# Mutating a minibinder against a DUF6984 protein

The target is a DUF6984 domain-containing protein from Pseudomonadota.

Target sequence: MSANRPLRSEEIELITAMISESPKGNQLVGSLSERLVEDMKDGGMGSLRFSNTERRIRKFGKKIAEAEFDDEDGVLVSATINVDDSGTLFELDIWKVDFSPLKRYPKFVDIRKIPI

Starting binder: MSKLEEIEEFLNGNPSNYEAKMKFMELIKELKKASPEEREEILELMYAILYYMENPPEVTLEVVIKKVQ

A model of the two together, with the target as the first chain:
Amino acid sequence: MSANRPLRSEEIELITAMISESPKGNQLVGSLSERLVEDMKDGGMGSLRFSNTERRIRKFGKKIAEAEFDDEDGVLVSATINVDDSGTLFELDIWKVDFSPLKRYPKFVDIRKIPI
Amino acid sequence: MSKLEEIEEFLNGNPSNYEAKMKFMELIKELKKASPEEREEILELMYAILYYMENPPEVTLEVVIKKVQ
């Protein structure tokens, strides 16, 4: 079982950039400092599962945000934020398109949001 | 169930990009162990997953093949 941890500042910056423009997204952002995550075993791309304090089985609900950026080595990265079946933050999926580890999280200005 | 049927069933289940990414990474591991005869089938399955993920398959497979050699 992976250890739960608070979000790092660069992770908060990315998530905030992706979801902050809607009332629901702003509500989710306001609670990020209280959330715990665990690193997913995706080979170092940086994907996160949001921990659930309740002992229920959570299911993938839907994608609520998508963005892309270029990693330090110039490789394209696609990021998606999913909520579970209750509408609660479920995961951040970071997919570097050559399947290599993520080298650097992007600055706010370098994040390109993709319309859902 | 054959490997082809397994992947077809997986993709028909509309997996998330994370799930498809993890399946692809499993196939990378199998590719590293594969005999020359097994490689073509595994590469075809990897191609199908990349196509599902809307990742350019030719570029990505070239990179993966070099890393496995």
């Amino acid at each position: 079982m992976s250890a739960n941890r608070p979000l790092r500042s660069e992770e908060i910056e990315l998530i905030t950039a992706m979801i902050s423009e809607s009332p629901k997204g702003n509500q989710l952002v306001g609670s990020l400092s209280e959330r715990l995550v665990e690193d997913m075993k995706d080979g170092g791309m940086g994907s996160l599962r949001f921990s659930n304090t309740e002992r229920r089985i959570r299911k993938f609900g839907k994608k609520i945000a998508e963005a892309e950026f270029d990693d330090e080595d110039g490789v394209l990265v696609s990021a998606t934020i999913n909520v579970d079946d209750s509408g609660t933050l479920f995961e951040l999926d970071i997919w570097k398109v050559d399947f290599s580890p993520l080298k650097r999280y992007p600055k706010f200005v370098d994040i390109r949001k993709i319309p859902i | 169930m054959s490997k082809l049927e397994e992947i077809e069933e997986f993709l028909n289940g509309n997996p998330s990009n994370y799930e498809a990414k993890m399946k692809f990474m499993e196939l990378i591991k199998e590719l590293k162990k594969a005999s020359p005869e097994e490689r073509e089938e595994i590469l075809e399955l990897m191609y199908a997953i990349l196509y599902y993920m809307e990742n350019p398959p030719e570029v990505t497979l070239e990179v993966v093949i070099k890393k496995v050699q």

All structures here are computed, so every effect on binding is a prediction rather than a measurement.

## Step 1: K21→W/M53→I/N55→Y

K21→W/M53→I/N55→Y scores below the starting binder, our first reference. In that reference, K21 on binder helix 2 forms salt bridges with target D42 and D93, plus hydrogen bonds to target S47 and the I94 backbone. Binder M53 and N55 rest against target W95. Tryptophan cannot replace the lysine's charge, a plausible cost, but the variant cannot be placed reliably and any of the mutations could contribute.

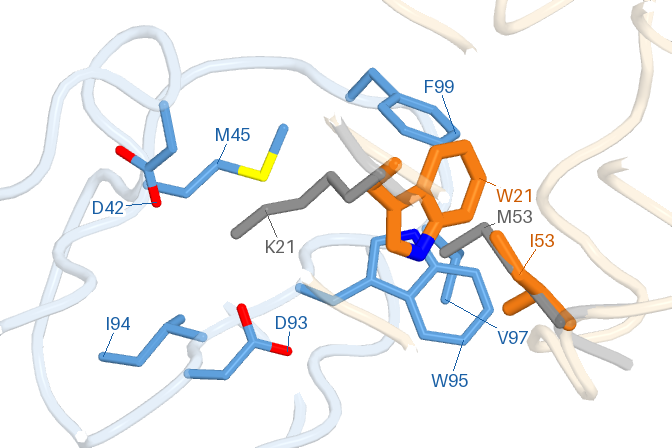
K21→W and M53→I are laid onto the reference pose near target D42, D93 and W95, with old side chains gray, new ones orange and target residues blue. Only one of the repeated predictions is pictured each time, with dashes for its possible hydrogen bonds; only those that persist from model to model count as bonds in the text.

## Step 2: K21→F

K21→F alone is predicted to be strongly deleterious, and leaves the binding mode uncertain. Phenylalanine might mimic the lysine's nonpolar contacts with target M45, W95 and F99, but its ring offers neither salt bridges nor hydrogen bonds. This suggests that the two target aspartates need a positive partner.

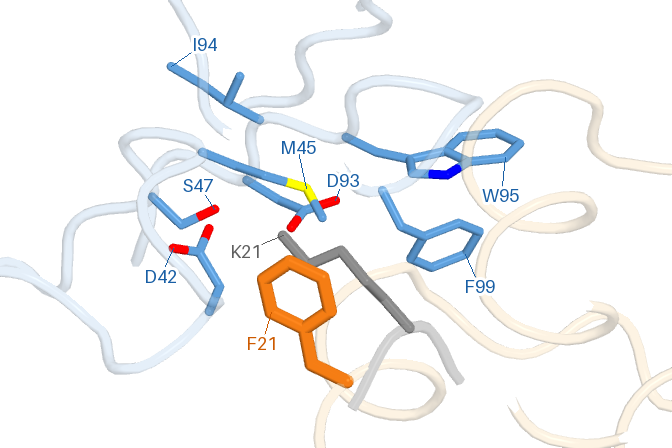
K21→F is overlaid on the reference pose among target D42, S47, D93 and W95.

## Step 3: M22→K/M25→W/L50→V

The M22→K/M25→W/L50→V variant is expected to be a weaker binder. In the reference, binder M22 lies against target K41 and D42, while binder M25 and L50 both meet target F99. A bulkier residue at 25 and a shorter one at 50 may spoil the fit around that ring, though no dependable pose confirms it.

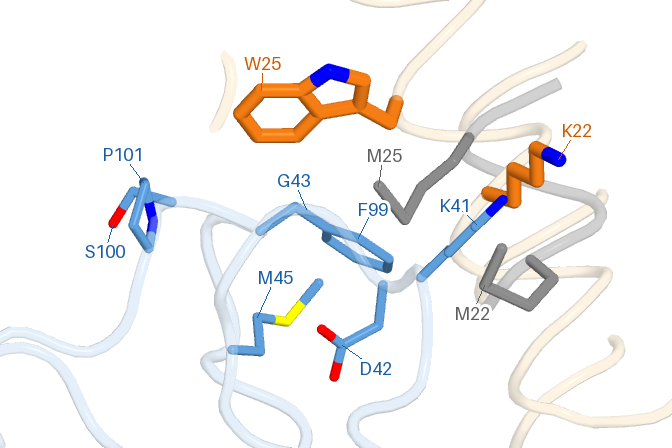
M25→W and M22→K appear with target K41, D42, M45 and F99.

## Step 4: S16→K/N55→Y

The loop mutations S16→K/N55→Y score below the reference. Binder S16 originally grazes target E91, and binder N55 touches target W95. A lysine near an acid and a tyrosine near an aromatic ring sound complementary, yet no convincing complex emerges. The larger side chains may lack room.

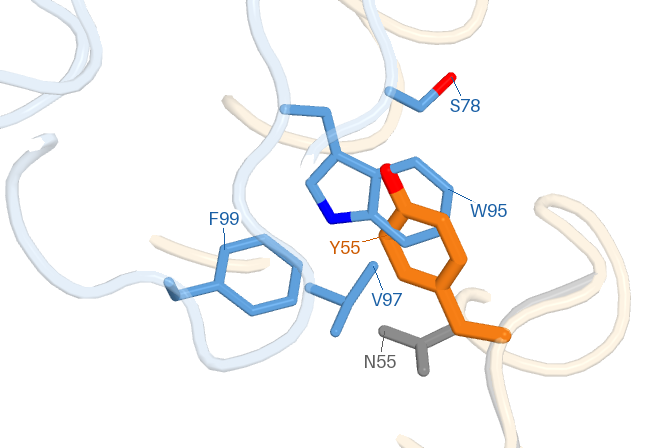
N55→Y is superimposed on the reference pose near target S78, W95 and V97.

## Step 5: K21→M/M25→E

K21→M/M25→E is predicted to be deleterious. Methionine keeps a long, flexible chain at binder position 21 but removes the charge, while glutamate puts an acid where binder M25 touched target D42. Both changes plausibly suit this acidic patch poorly, although the new contacts are uncertain.

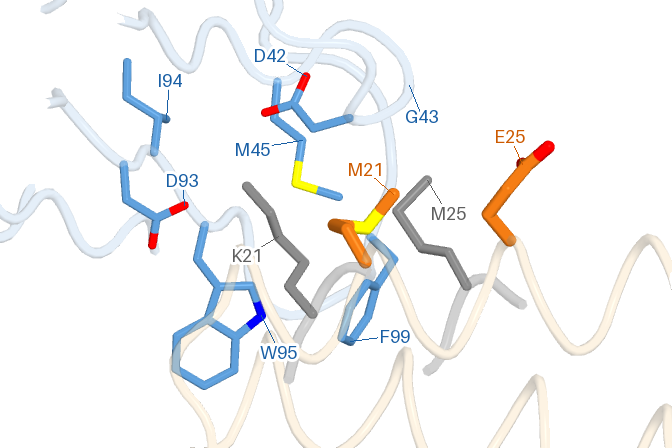
K21→M and M25→E are laid onto the reference pose beside target D42, D93 and F99.

## Step 6: Y18→F/F24→Y/L61→I

With Y18→F/F24→Y/L61→I, weaker binding is expected. Binder Y18, which sits against target M40, S47 and D93, loses its hydroxyl, and binder F24, beside target F99, gains one. Binder L61 on helix 4 has no lasting target contact. Without a trustworthy pose for the variant, the cause stays open.

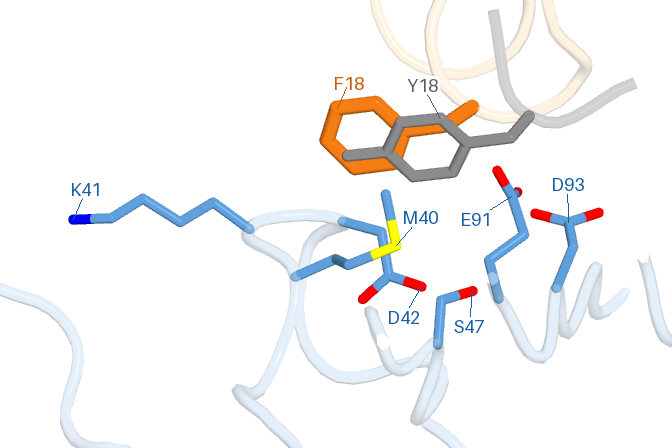
Y18→F is shown with target M40, S47, E91 and D93.

## Step 7: Y51→E

Y51→E is predicted to be neutral and is not kept. Neither side chain at this helix 3 position steadily reaches the target. Elsewhere, binder N17 gains contacts with target T80 and D93, while binder K21 leaves target F99 and binder N55 leaves target W95, changes that may offset each other.

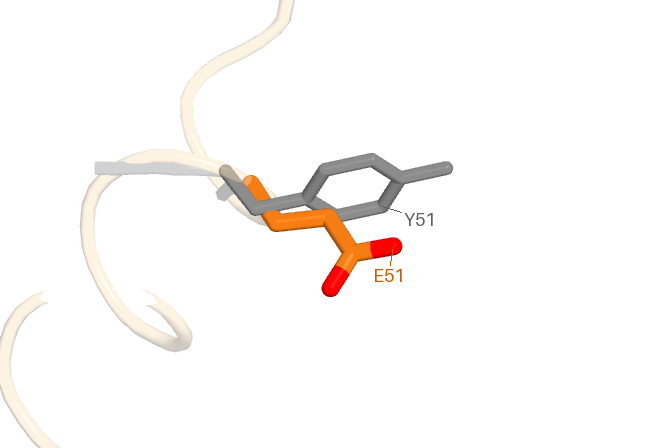
Y51→E is shown with the old binder laid onto the new pose and no target residue close enough to draw.

## Step 8: N17→E/F24→Y/L50→F

N17→E/F24→Y/L50→F scores far below the reference. Binder N17 lies just within reach of target D93, so glutamate could bring like charges together. The other mutations enlarge two binder residues flanking target F99 and could crowd it. Both explanations are tentative, since the variant finds no clear placement.

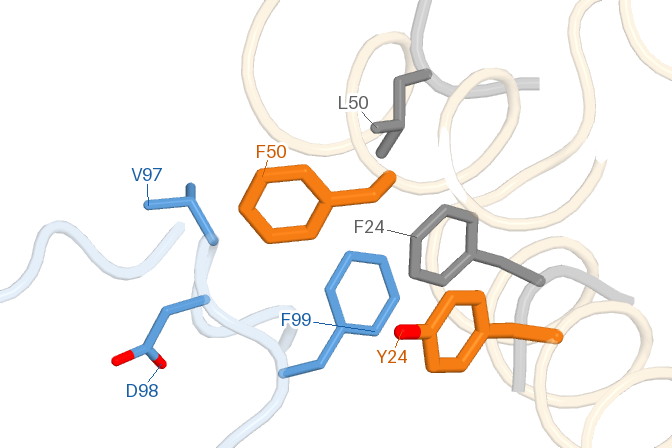
F24→Y and L50→F are overlaid on the reference pose near target V97, D98 and F99.

## Step 9: M53→H

M53→H, on helix 3, is predicted to be beneficial and becomes the reference. The methionine touched target W95, whereas the histidine makes no steady target contact, and binder N55 also leaves that ring. Meanwhile, binder I28 and V64 reach target F99, and binder V63 meets target V97. The benefit therefore seems indirect, perhaps arising from how the helices settle.

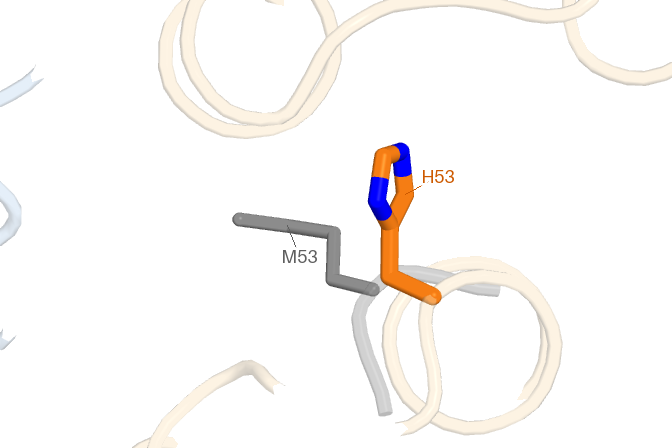
M53→H is shown with the old binder laid onto the new pose and no target residue within drawing range.

## Step 10: S16→Y/F24→D

S16→Y/F24→D is expected to give a much weaker binder, with no well-defined complex. In the current reference, binder S16 touches target F60 and hydrogen-bonds to target E91, while binder F24 lies against target W95 and F99. Tyrosine may be too large for the serine's site, and aspartate would place a water-loving charge against aromatic rings.

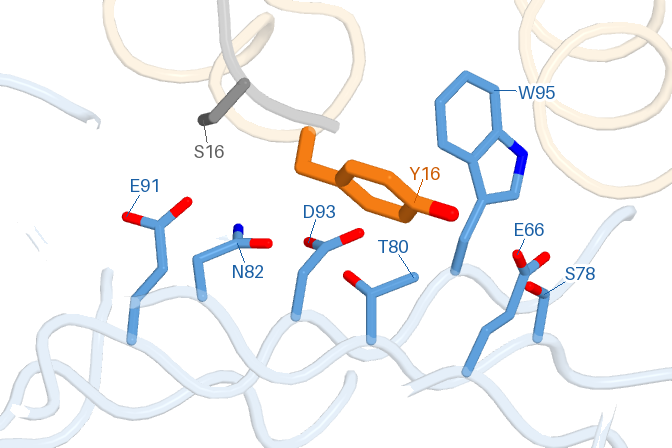
S16→Y is superimposed on the reference pose near target T80, N82 and E91.

## Step 11: F10→L/M25→K

F10→L/M25→K scores about level with the reference, which stays unchanged. Binder position 10, on helix 1, has no stable target contact either way. At 25, lysine gives up target M45 but keeps target F99 and hydrogen-bonds to the target D42 backbone, apparently an even trade. Binder N55 also gains a hydrogen bond to target E66.

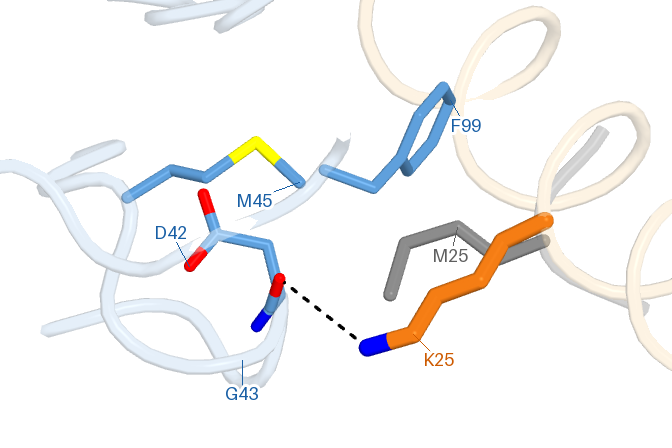
M25→K appears beside target D42, M45 and F99.

## Step 12: S16→A/K67→R

The pair S16→A/K67→R is predicted to be strongly deleterious. Alanine removes the hydroxyl available to bond with target E91, and arginine replaces a helix 4 lysine that bonds to the target D98 backbone. Conservative mutations can disturb precise polar contacts, but the variant's placement is unresolved and neither mutation is tested alone.

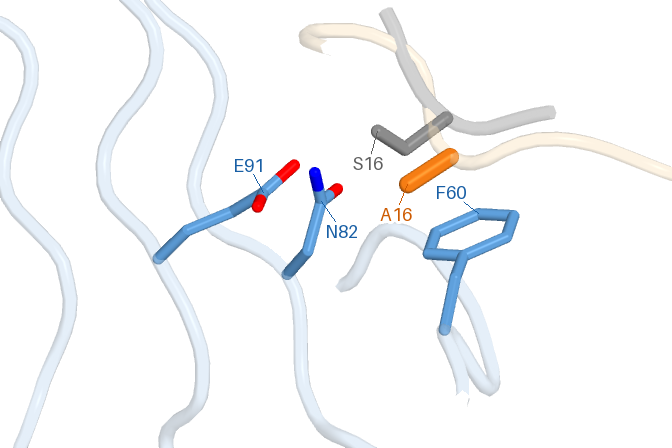
S16→A is laid onto the reference pose with target F60, N82 and E91.

## Step 13: M25→K/E54→R

M25→K/E54→R scores above the reference, and both mutations carry forward. On binder helix 3, E54 had no steady partner, whereas R54 forms a salt bridge with target E66. Binder K25 keeps target F99 but loses target M45, and binder N14 and N17 gain contacts. Because M25→K was part of a neutral pair in step 11, the charge reversal is the likelier contributor, though it is not isolated.

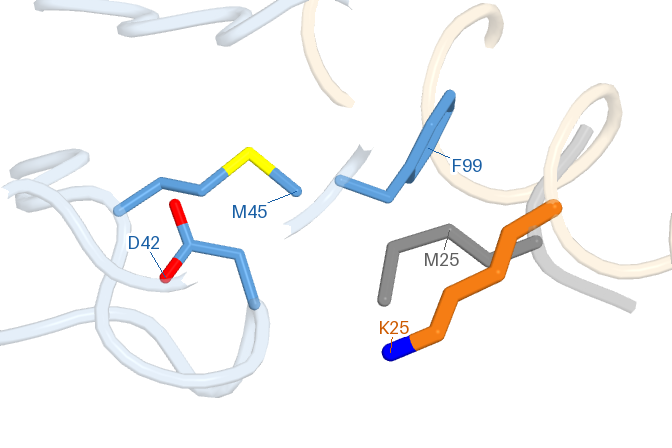
M25→K is shown near target D42, M45 and F99.

## Step 14: N17→M/I28→M/E44→K

The N17→M/I28→M/E44→K variant is expected to be a stronger binder and becomes the reference. On helix 2, binder N17 touched target T80 and D93 and hydrogen-bonded to target N82. Methionine instead stretches across target F60, K63, T80 and N82, while its backbone bonds to target E91. Binder M28 retains target F99, and binder K44 has no steady partner.

The pose also shifts, bringing binder H53 against target W95 and binder R54 and P56 to target K63, while contacts with target L76 and V97 are lost. Broader packing by M17 is an appealing explanation, but the three mutations cannot be separated.

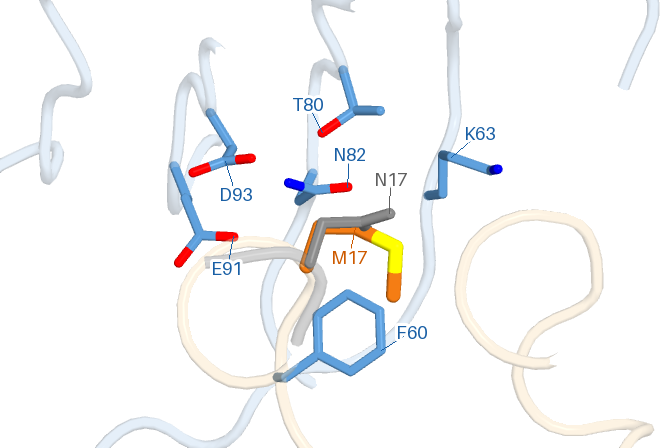
N17→M appears among target F60, K63, T80, N82 and E91.

## Step 15: F24→Y/R39→K

F24→Y/R39→K is predicted to be neutral and is not adopted. Tyrosine meets target W95 and F99 as phenylalanine did, and binder position 39 stays out of steady contact. The hydroxyl seems tolerated here, which cautions against blaming F24→Y for steps 6 and 8.

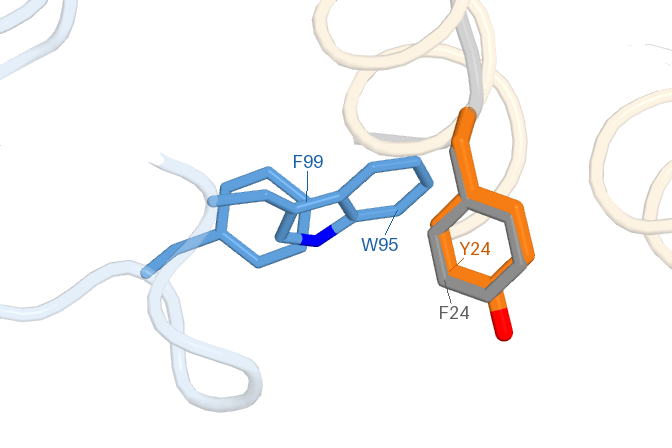
F24→Y is shown with target W95 and F99.

## Step 16: F10→L/N14→G

F10→L/N14→G scores below the reference. Binder loop residue N14 rests on target F60, which glycine only brushes, and position 10 still has no lasting contact. Binder R54 and P56 lose target K63, although contacts appear at target D93 and V97. Glycine may cost packing and loosen the loop, but an internal effect of F10→L remains possible.

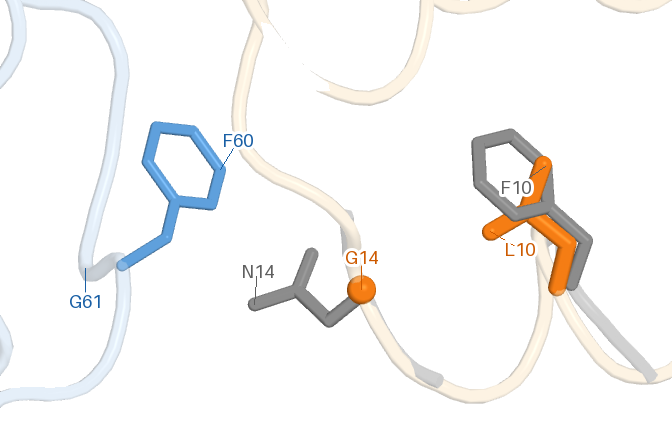
N14→G and F10→L appear with target F60 and G61.

## Step 17: N14→M/M17→Y

Weaker binding is expected from N14→M/M17→Y. Binder M14 only skims target F60. Binder Y17 keeps most of the methionine's partners, trades target N82 for D93 and adds a hydrogen bond to target K63. However, the pose shifts, parting binder Y18 from target D93 and binder H53 from target K63 and W95. The rigid ring may fit at its neighbors' expense.

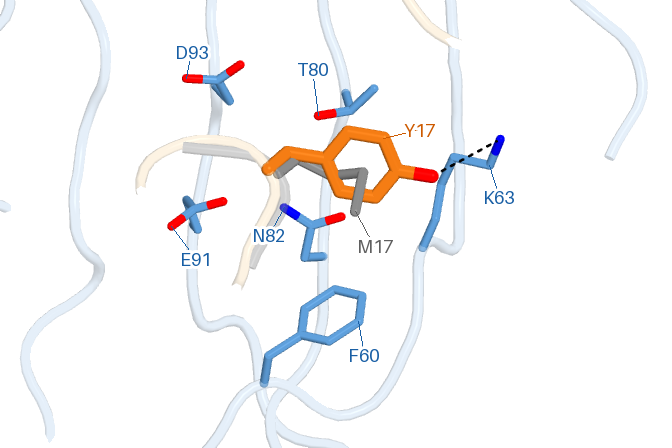
M17→Y is shown among target F60, K63, T80, N82 and D93.

## The final design

The best design comes from step 14 and carries N17→M/M25→K/I28→M/E44→K/M53→H/E54→R. It is expected to be a much stronger binder than the start, and its interface is modeled with confidence.

Final sequence: MSKLEEIEEFLNGNPSMYEAKMKFKELMKELKKASPEEREEILKLMYAILYYHRNPPEVTLEVVIKKVQ

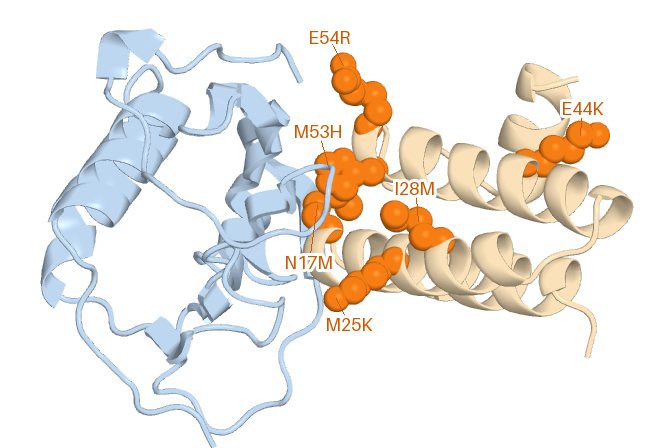
The final complex shows the target in pale blue and the binder in pale orange, with side chains that differ from the start as orange spheres.

## What this target wants from a binder

The predictions favor an interface built around binder helix 2. The clearest preference is for lysine at 21, pairing with target D42 and D93, since every variant replacing it scores lower. Around it, they favor an aromatic ring at 24 against target W95 and F99, long side chains at 25 and 28 against target F99, and flexible methionine at 17 across target F60, K63, T80 and N82. Binder Y18, covering target M40 and S47, also appears worth keeping.

At the edges, the favored design retains binder N14 against target F60 and the small hydrogen-bonding S16 beside target E91. Histidine is favored at 53. Arginine appears to suit 54, although its final contact is a backbone hydrogen bond to target K63 rather than the earlier salt bridge.

The predictions argue against acids at binder positions 17, 24 and 25, against replacing S16 or N14, and against large rings at 17, 25 or 50. These warnings come from combined mutations, so they are less certain than the case for keeping K21.